Client: My target is a C-type lectin domain-containing protein from Scleropages formosus, possibly just one domain: MYVFMRHTKFFSLCGLIRQVCPERWNSFKFSCYYISNEEKNWDDSRQYCTDRGADLVIIDSKEEQAFIDLFNGYFWIGLSDKEREGTWKWVDGTIMPQYEG

The starting design is a 93-residue minibinder: SPNPFPYNFGGNTIYDLLEGPPPKDMEDAMKKLKKALSKPRPNREVLDIKEKKDKLIVKMKRKDGVYYYTFFFDKDGNIDVDVEEDESEKSSQ

Where does it sit?

Consultant: Its strands cover the target helix bearing A66, F67, D69 and L70, and reach nearby F28 and K29. Its loops meet target N26, I35 and N72. The structures here are models, so every effect on binding is computed rather than measured. Swaps are always in the binder, and each mutant is compared with the baseline, the best design so far.

Client: Take D to E at position 25 with V to I at position 81. Better, worse or tie?

Consultant: A predicted tie, so the baseline stays. Loop position 25 has no steady contact either way. On the fourth strand, binder I81 keeps target F67, loses L70 and gains a backbone hydrogen bond with S27 as the pose shifts. Gains and losses may cancel.

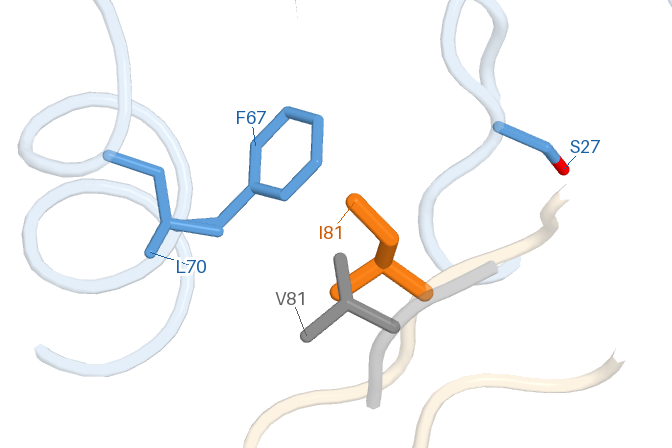
V to I at position 81 near target S27, F67 and L70, with the old side chain gray, the new orange and the target blue. The close-ups each come from a single predicted structure, whose polar contacts are dashed; the text counts only contacts that most of the models share.

Client: I'm worried R to Y at position 41 and D to W at position 82 might wreck binding. Should I be?

Consultant: Yes, binding is predicted to worsen. Binder loop residue Y41 still hydrogen-bonds to target N72, but strand residue W82 only rests against target K29, where aspartate forms a salt bridge. Losing that charge pair may contribute.

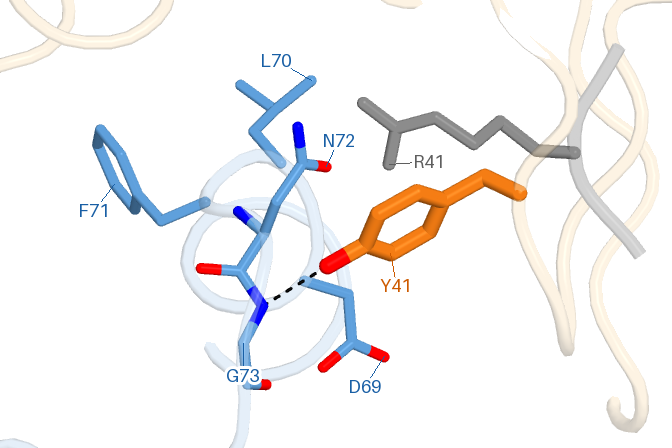
R to Y at position 41 near target L70, F71 and N72.

Client: Is the interaction likely to be reinforced by G to Y at position 11, R to F at 62, D to Y at 64 and E to A at 84?

Consultant: No, likely undermined, with no reliable pose. The binder gives up R62's salt bridge to target D69, while the other three original residues only graze the target. No single swap can be blamed.

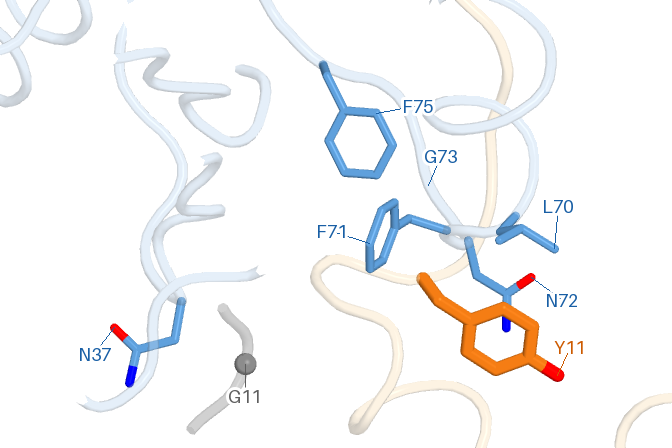
G to Y at position 11, overlaid on the baseline pose near target N37, F71 and N72.

Client: How would you tag D to N at position 64 with V to Y at position 83?

Consultant: Far worse in the prediction, and the pose is uncertain. Binder V83, on the fourth strand, normally nestles against target F28 and F67. Tyrosine may be too bulky there, though its effect isn't isolated.

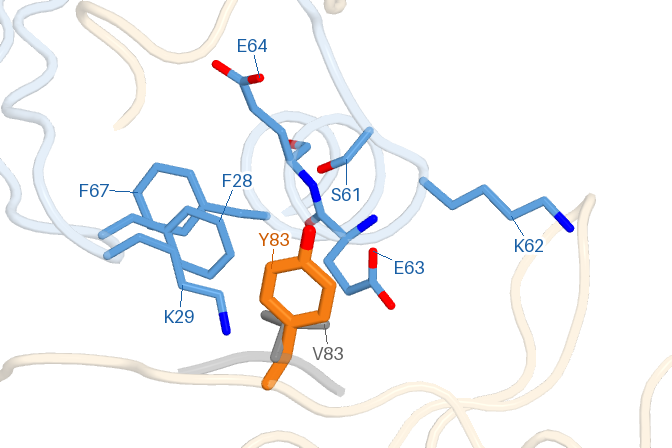
V to Y at position 83, overlaid on the baseline pose near target F28, E63 and F67.

Client: Should I worry about N to W at position 12, T to R at 13, R to I at 44 and V to E at 83?

Consultant: Yes, predicted binding falls sharply, with no trustworthy pose. Putting a charge at binder position 83, against the target's aromatic pair, is plausibly costly. Tryptophan could also disturb the binder loop where N12 hydrogen-bonds to target N26 and I35.

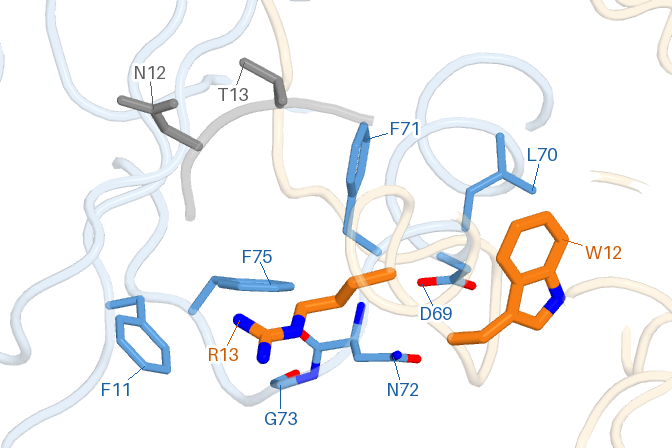
N to W at position 12 and T to R at 13, overlaid on the baseline pose near target L70, F71 and N72.

Client: Would R to M at position 44 and F to D at position 71 reinforce the interaction?

Consultant: No, it is likely badly undermined, and no clear pose emerges. Binder R44 only brushes target L70, but binder F71 packs against it from the third strand. Aspartate is a poor partner for leucine, making that swap the likelier culprit.

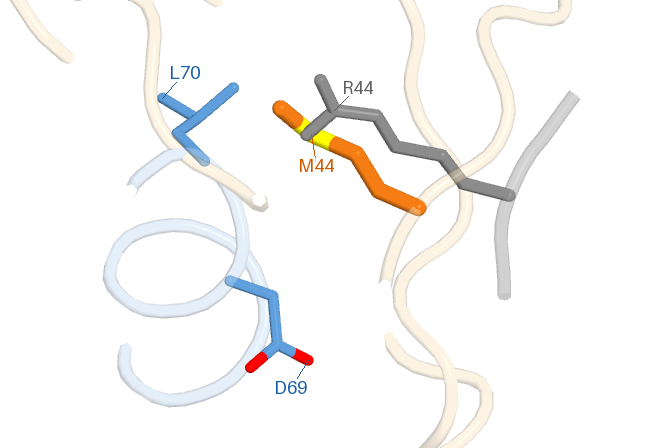
R to M at position 44, overlaid on the baseline pose near target D69 and L70.

Client: What's the tag for N to F at position 12 with Y to K at position 69?

Consultant: Far worse, as modelled, with no dependable pose. Binder Y69, on the third strand, lies across target A66 and L70 and hydrogen-bonds to the A66 backbone. Lysine probably cannot do both jobs, though the bulkier loop residue may also matter.

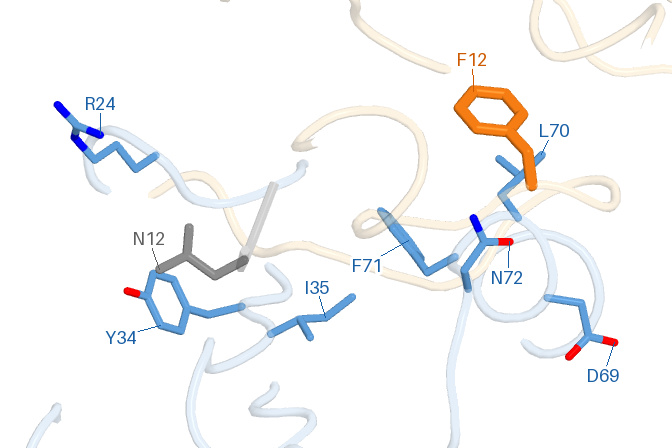
N to F at position 12, overlaid on the baseline pose near target Y34, I35 and F71.

Client: Could I to L at position 14 and D to Q at position 16 wreck binding?

Consultant: No, they should enhance it, and both enter the baseline. The pose shifts: binder L14 now meets target F67, and binder Y15 takes over I14's backbone bond to target N26. Binder D16 has no steady contact, whereas Q16 hydrogen-bonds to target N26 and the I35 backbone and packs against Y34 and F71. A longer, neutral amide seems suited to this partly hydrophobic spot, though the swaps share credit.

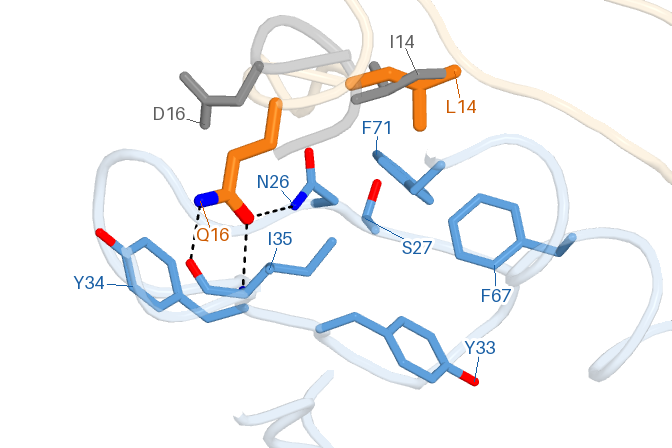
D to Q at position 16 and I to L at 14, with the old binder overlaid on the new pose near target N26, I35 and F67.

Client: Are M to R at position 26, L to V at 37, R to L at 62 and D to Y at 64 likely to reinforce the interaction?

Consultant: Yes, likely reinforced, and all four carry forward. The binder's helix positions 26 and 37 make little or no contact. Its strand residue L62 keeps target A66 but gives up the D69 salt bridge. Its loop residue Y64, replacing a marginal aspartate, hydrogen-bonds to target D69 and the Q65 and A66 backbone, and packs along that helix. This may repay the lost bridge, although the same tyrosine appears in an earlier, poorer combination.

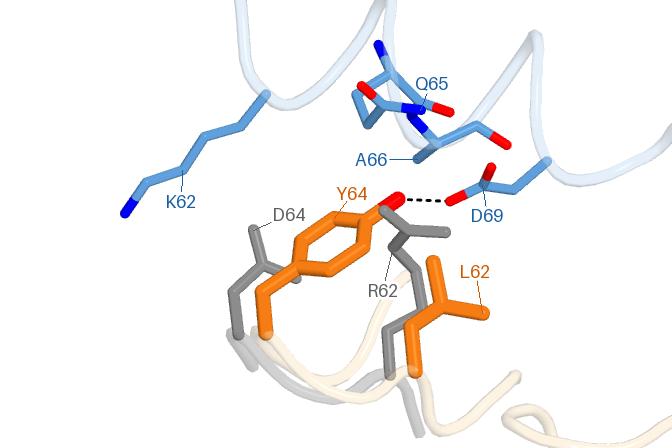
D to Y at position 64 and R to L at 62 near target Q65, A66 and D69.

Client: Better, worse or tie for Y to F at position 69 with F to I at position 71?

Consultant: Far worse, by prediction. Binder F69 keeps its packing but lacks the hydroxyl that bonds to target A66, and binder I71 loses target L70. The pose moves, and binder Y15 and Q16 lose their backbone bonds to target N26. Small trims here seem to unsettle the distant loop.

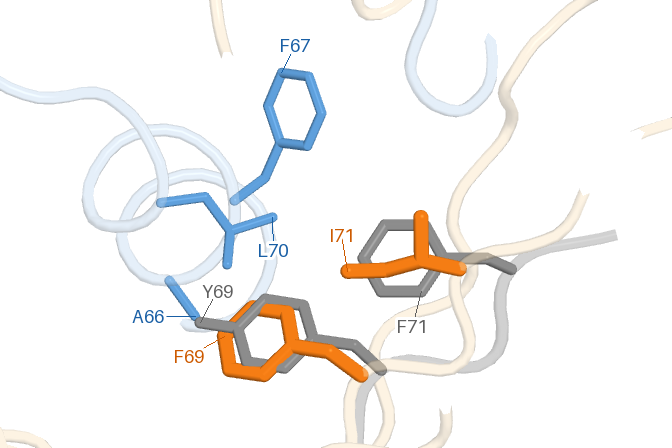
Y to F at position 69 and F to I at 71 near target A66, F67 and L70.

Client: I'm uneasy about R to M at position 41 and V to H at position 83. Should I be?

Consultant: Yes, binding is predicted to worsen greatly. Binder M41 still touches target N72 but loses arginine's hydrogen bond to the L70 backbone. Binder H83 keeps valine's partners and adds a bond to the target E63 backbone, yet the pose shifts and binder V81 leaves target F28. An extra hydrogen bond need not mean a better fit.

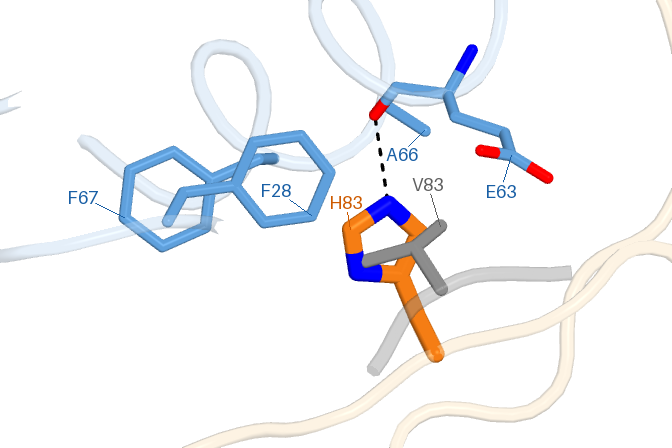
V to H at position 83 near target F28, E63 and F67.

Client: Is the interaction likely to gain from V to L at position 37 and D to Q at position 80?

Consultant: Yes, likely reinforced, and this becomes the baseline. Binder L37, the original residue restored, has no steady contact, and strand residue Q80 merely skims target S27. Elsewhere, binder N12 reaches target C21 and binder R41 regains a bond to the target D69 backbone. The swapped residues' own contacts don't explain the gain.

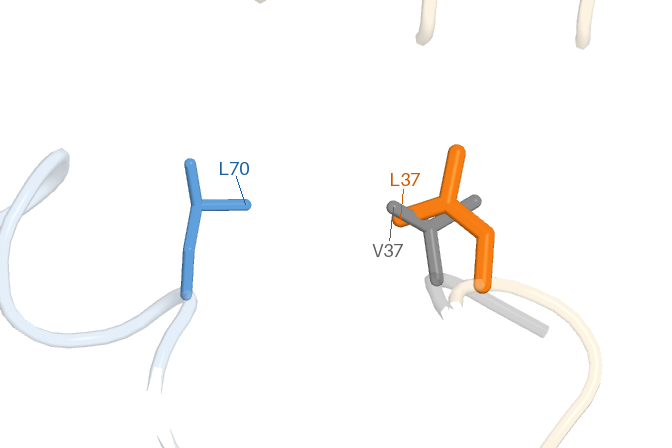
V to L at position 37 near target L70.

Client: Tag F to V at position 71 with Q to S at position 80.

Consultant: Far worse in the model, with the pose unresolved. Binder Q80 makes little contact, so suspicion falls on position 71. Valine, like isoleucine, may be too short to reach target L70.

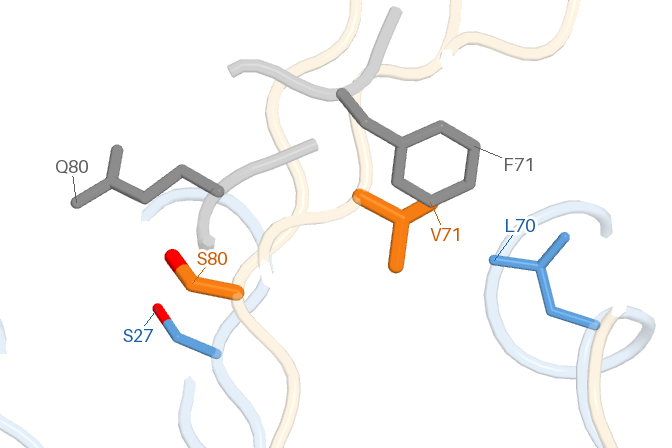
F to V at position 71 and Q to S at 80 near target S27 and L70.

Client: Might R to F at position 44 and Y to F at position 67 ruin binding?

Consultant: Yes, a large drop is predicted. Both gain contacts: binder F44 with target D69 and L70, and binder F67 with target K62 and E63 as well as A66. But the pose shifts, pulling binder N12, L14 and Y15 off target C21, F67 and R24. The added packing may come at that loop's expense.

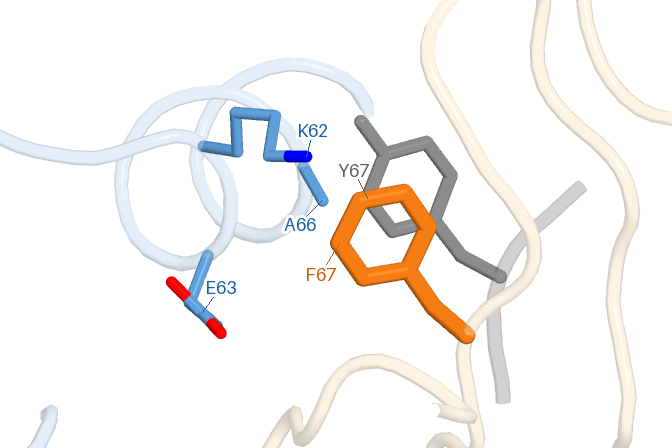
Y to F at position 67 near target K62, E63 and A66.

Client: Are L to M at position 62 and V to N at position 81 likely to strengthen the interaction?

Consultant: No, likely much undermined. Binder M62 trades target A66 for D69, and binder N81 keeps target F67 but loses F28. In the shifted pose, binder Y64 also loses its bond to target D69. Polar asparagine probably suits the aromatic patch poorly.

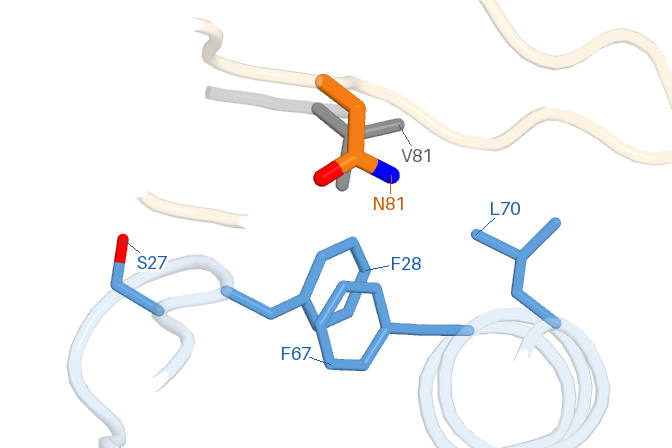
V to N at position 81 near target F28 and F67.

Client: Which tag fits R to Y at position 41, F to W at 71, Q to A at 80 and E to R at 85?

Consultant: Far worse is the prediction, without a credible pose. The binder loses R41, which bonds to the target's D69 and L70 backbone, and turns E85's attraction to target K62 into possible repulsion. Tryptophan may also crowd target L70, but the causes can't be separated.

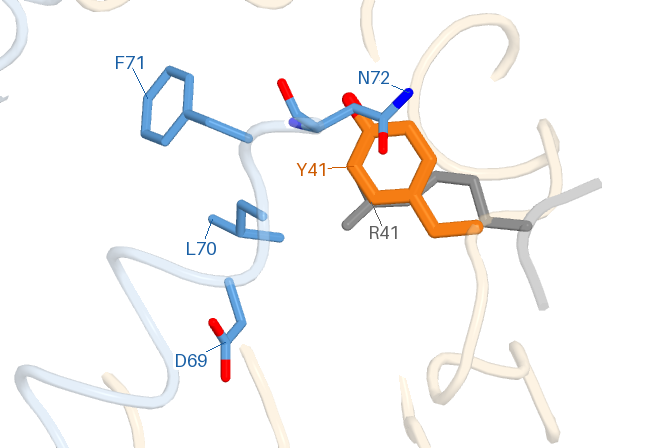
R to Y at position 41, overlaid on the baseline pose near target D69, L70 and N72.

Client: Should R to Y at position 41, Y to Q at 69, I to M at 79 and V to S at 83 worry me?

Consultant: Yes, binding is predicted to worsen. Binder Y41 packs against target F71 and N72 but forfeits arginine's backbone bonds, and binder S83 loses target F28 and F67. Position 79 makes little contact either way. Binder Q69 keeps the hydrogen bond to target A66, which may limit the damage.

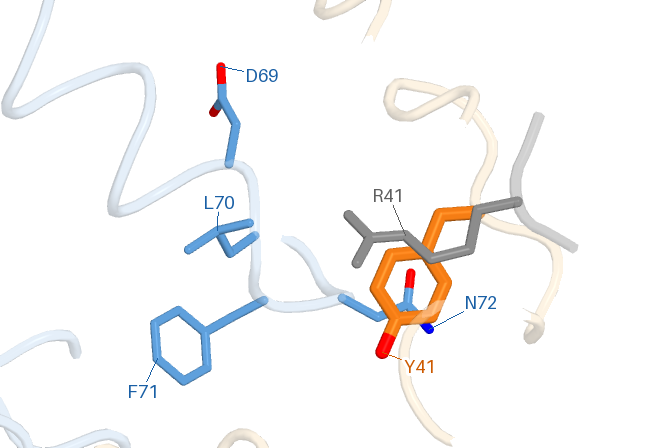
R to Y at position 41 near target L70, F71 and N72.

Client: Would Y to F at position 69 and E to Q at position 84 reinforce the interaction?

Consultant: No, likely severely undermined. Binder E84 hardly touches the target, while binder F69 again keeps its packing and loses the bond to target A66 as the pose moves. Two large losses with this swap suggest the hydroxyl matters, though neither isolates it.

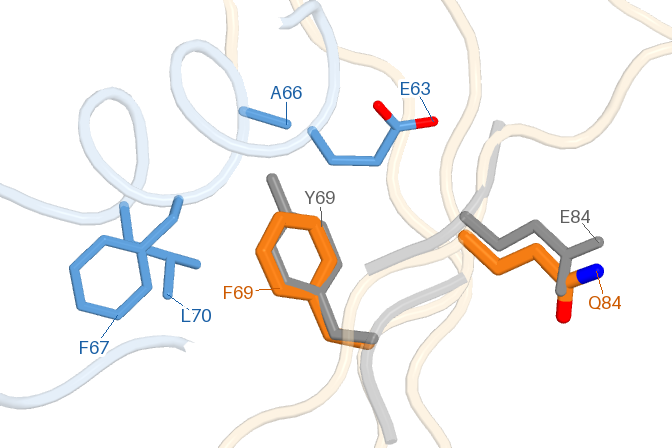
Y to F at position 69 and E to Q at 84 near target E63, A66 and L70.

Client: And L to R at position 17 with Y to L at position 64: better, worse or tie?

Consultant: Predicted far worse, with no convincing pose. Binder L17 normally lies against target L70 and F71, a greasy spot for a charged arginine. Leucine at binder position 64 cannot hydrogen-bond to target D69. Either could be responsible.

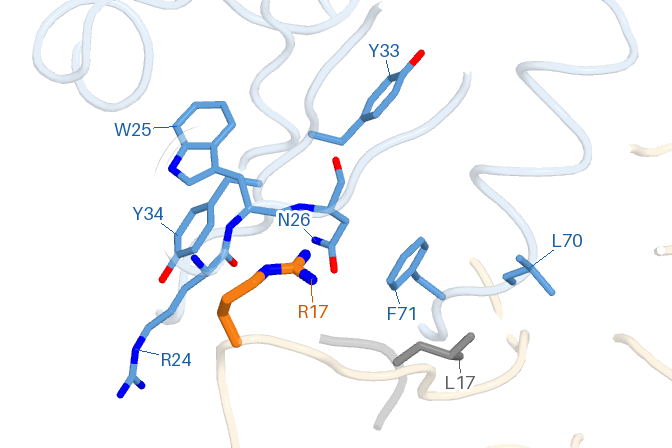
L to R at position 17, overlaid on the baseline pose near target N26, L70 and F71.

Client: Which design is best overall?

Consultant: The one carrying I to L at position 14, D to Q at 16, M to R at 26, R to L at 62, D to Y at 64 and D to Q at 80. It is predicted to bind far better than the start, with a confidently modelled interface: SPNPFPYNFGGNTLYQLLEGPPPKDREDAMKKLKKALSKPRPNREVLDIKEKKDKLIVKMKLKYGVYYYTFFFDKDGNIQVDVEEDESEKSSQ

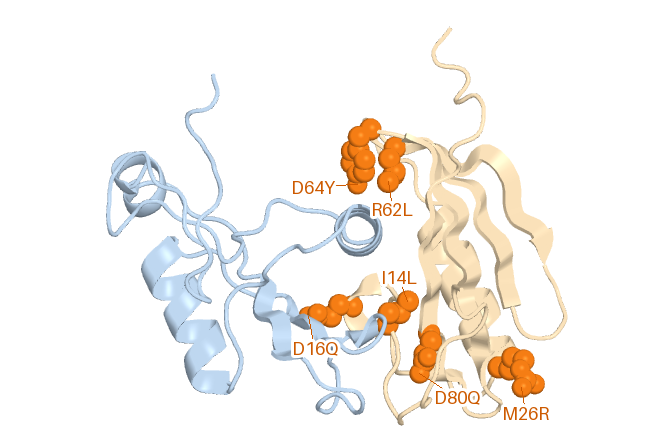
The final complex, with the target pale blue, the binder pale orange and side chains that differ from the start as orange spheres.

Client: So what does this target want from a binder?

Consultant: The predictions favor hydrophobic cover for target F28, F67, L70 and F71: small valines at binder positions 81 and 83, leucines at 14 and 17, and phenylalanine at 71. They also favor well-placed polar groups on the binder: Q16 for target N26 and I35, Y69 for the A66 backbone, Y64 for D69, R41 for the backbone at the helix's end, and E85 opposite K62.

Since swaps always come in groups, each preference is an inference. Still, the models argue against charged or polar residues on the hydrophobic patch, bulk at binder position 83, replacing the ring at 71, dropping the hydroxyl at 69, and extra packing that displaces the binder's loop around positions 12 to 17.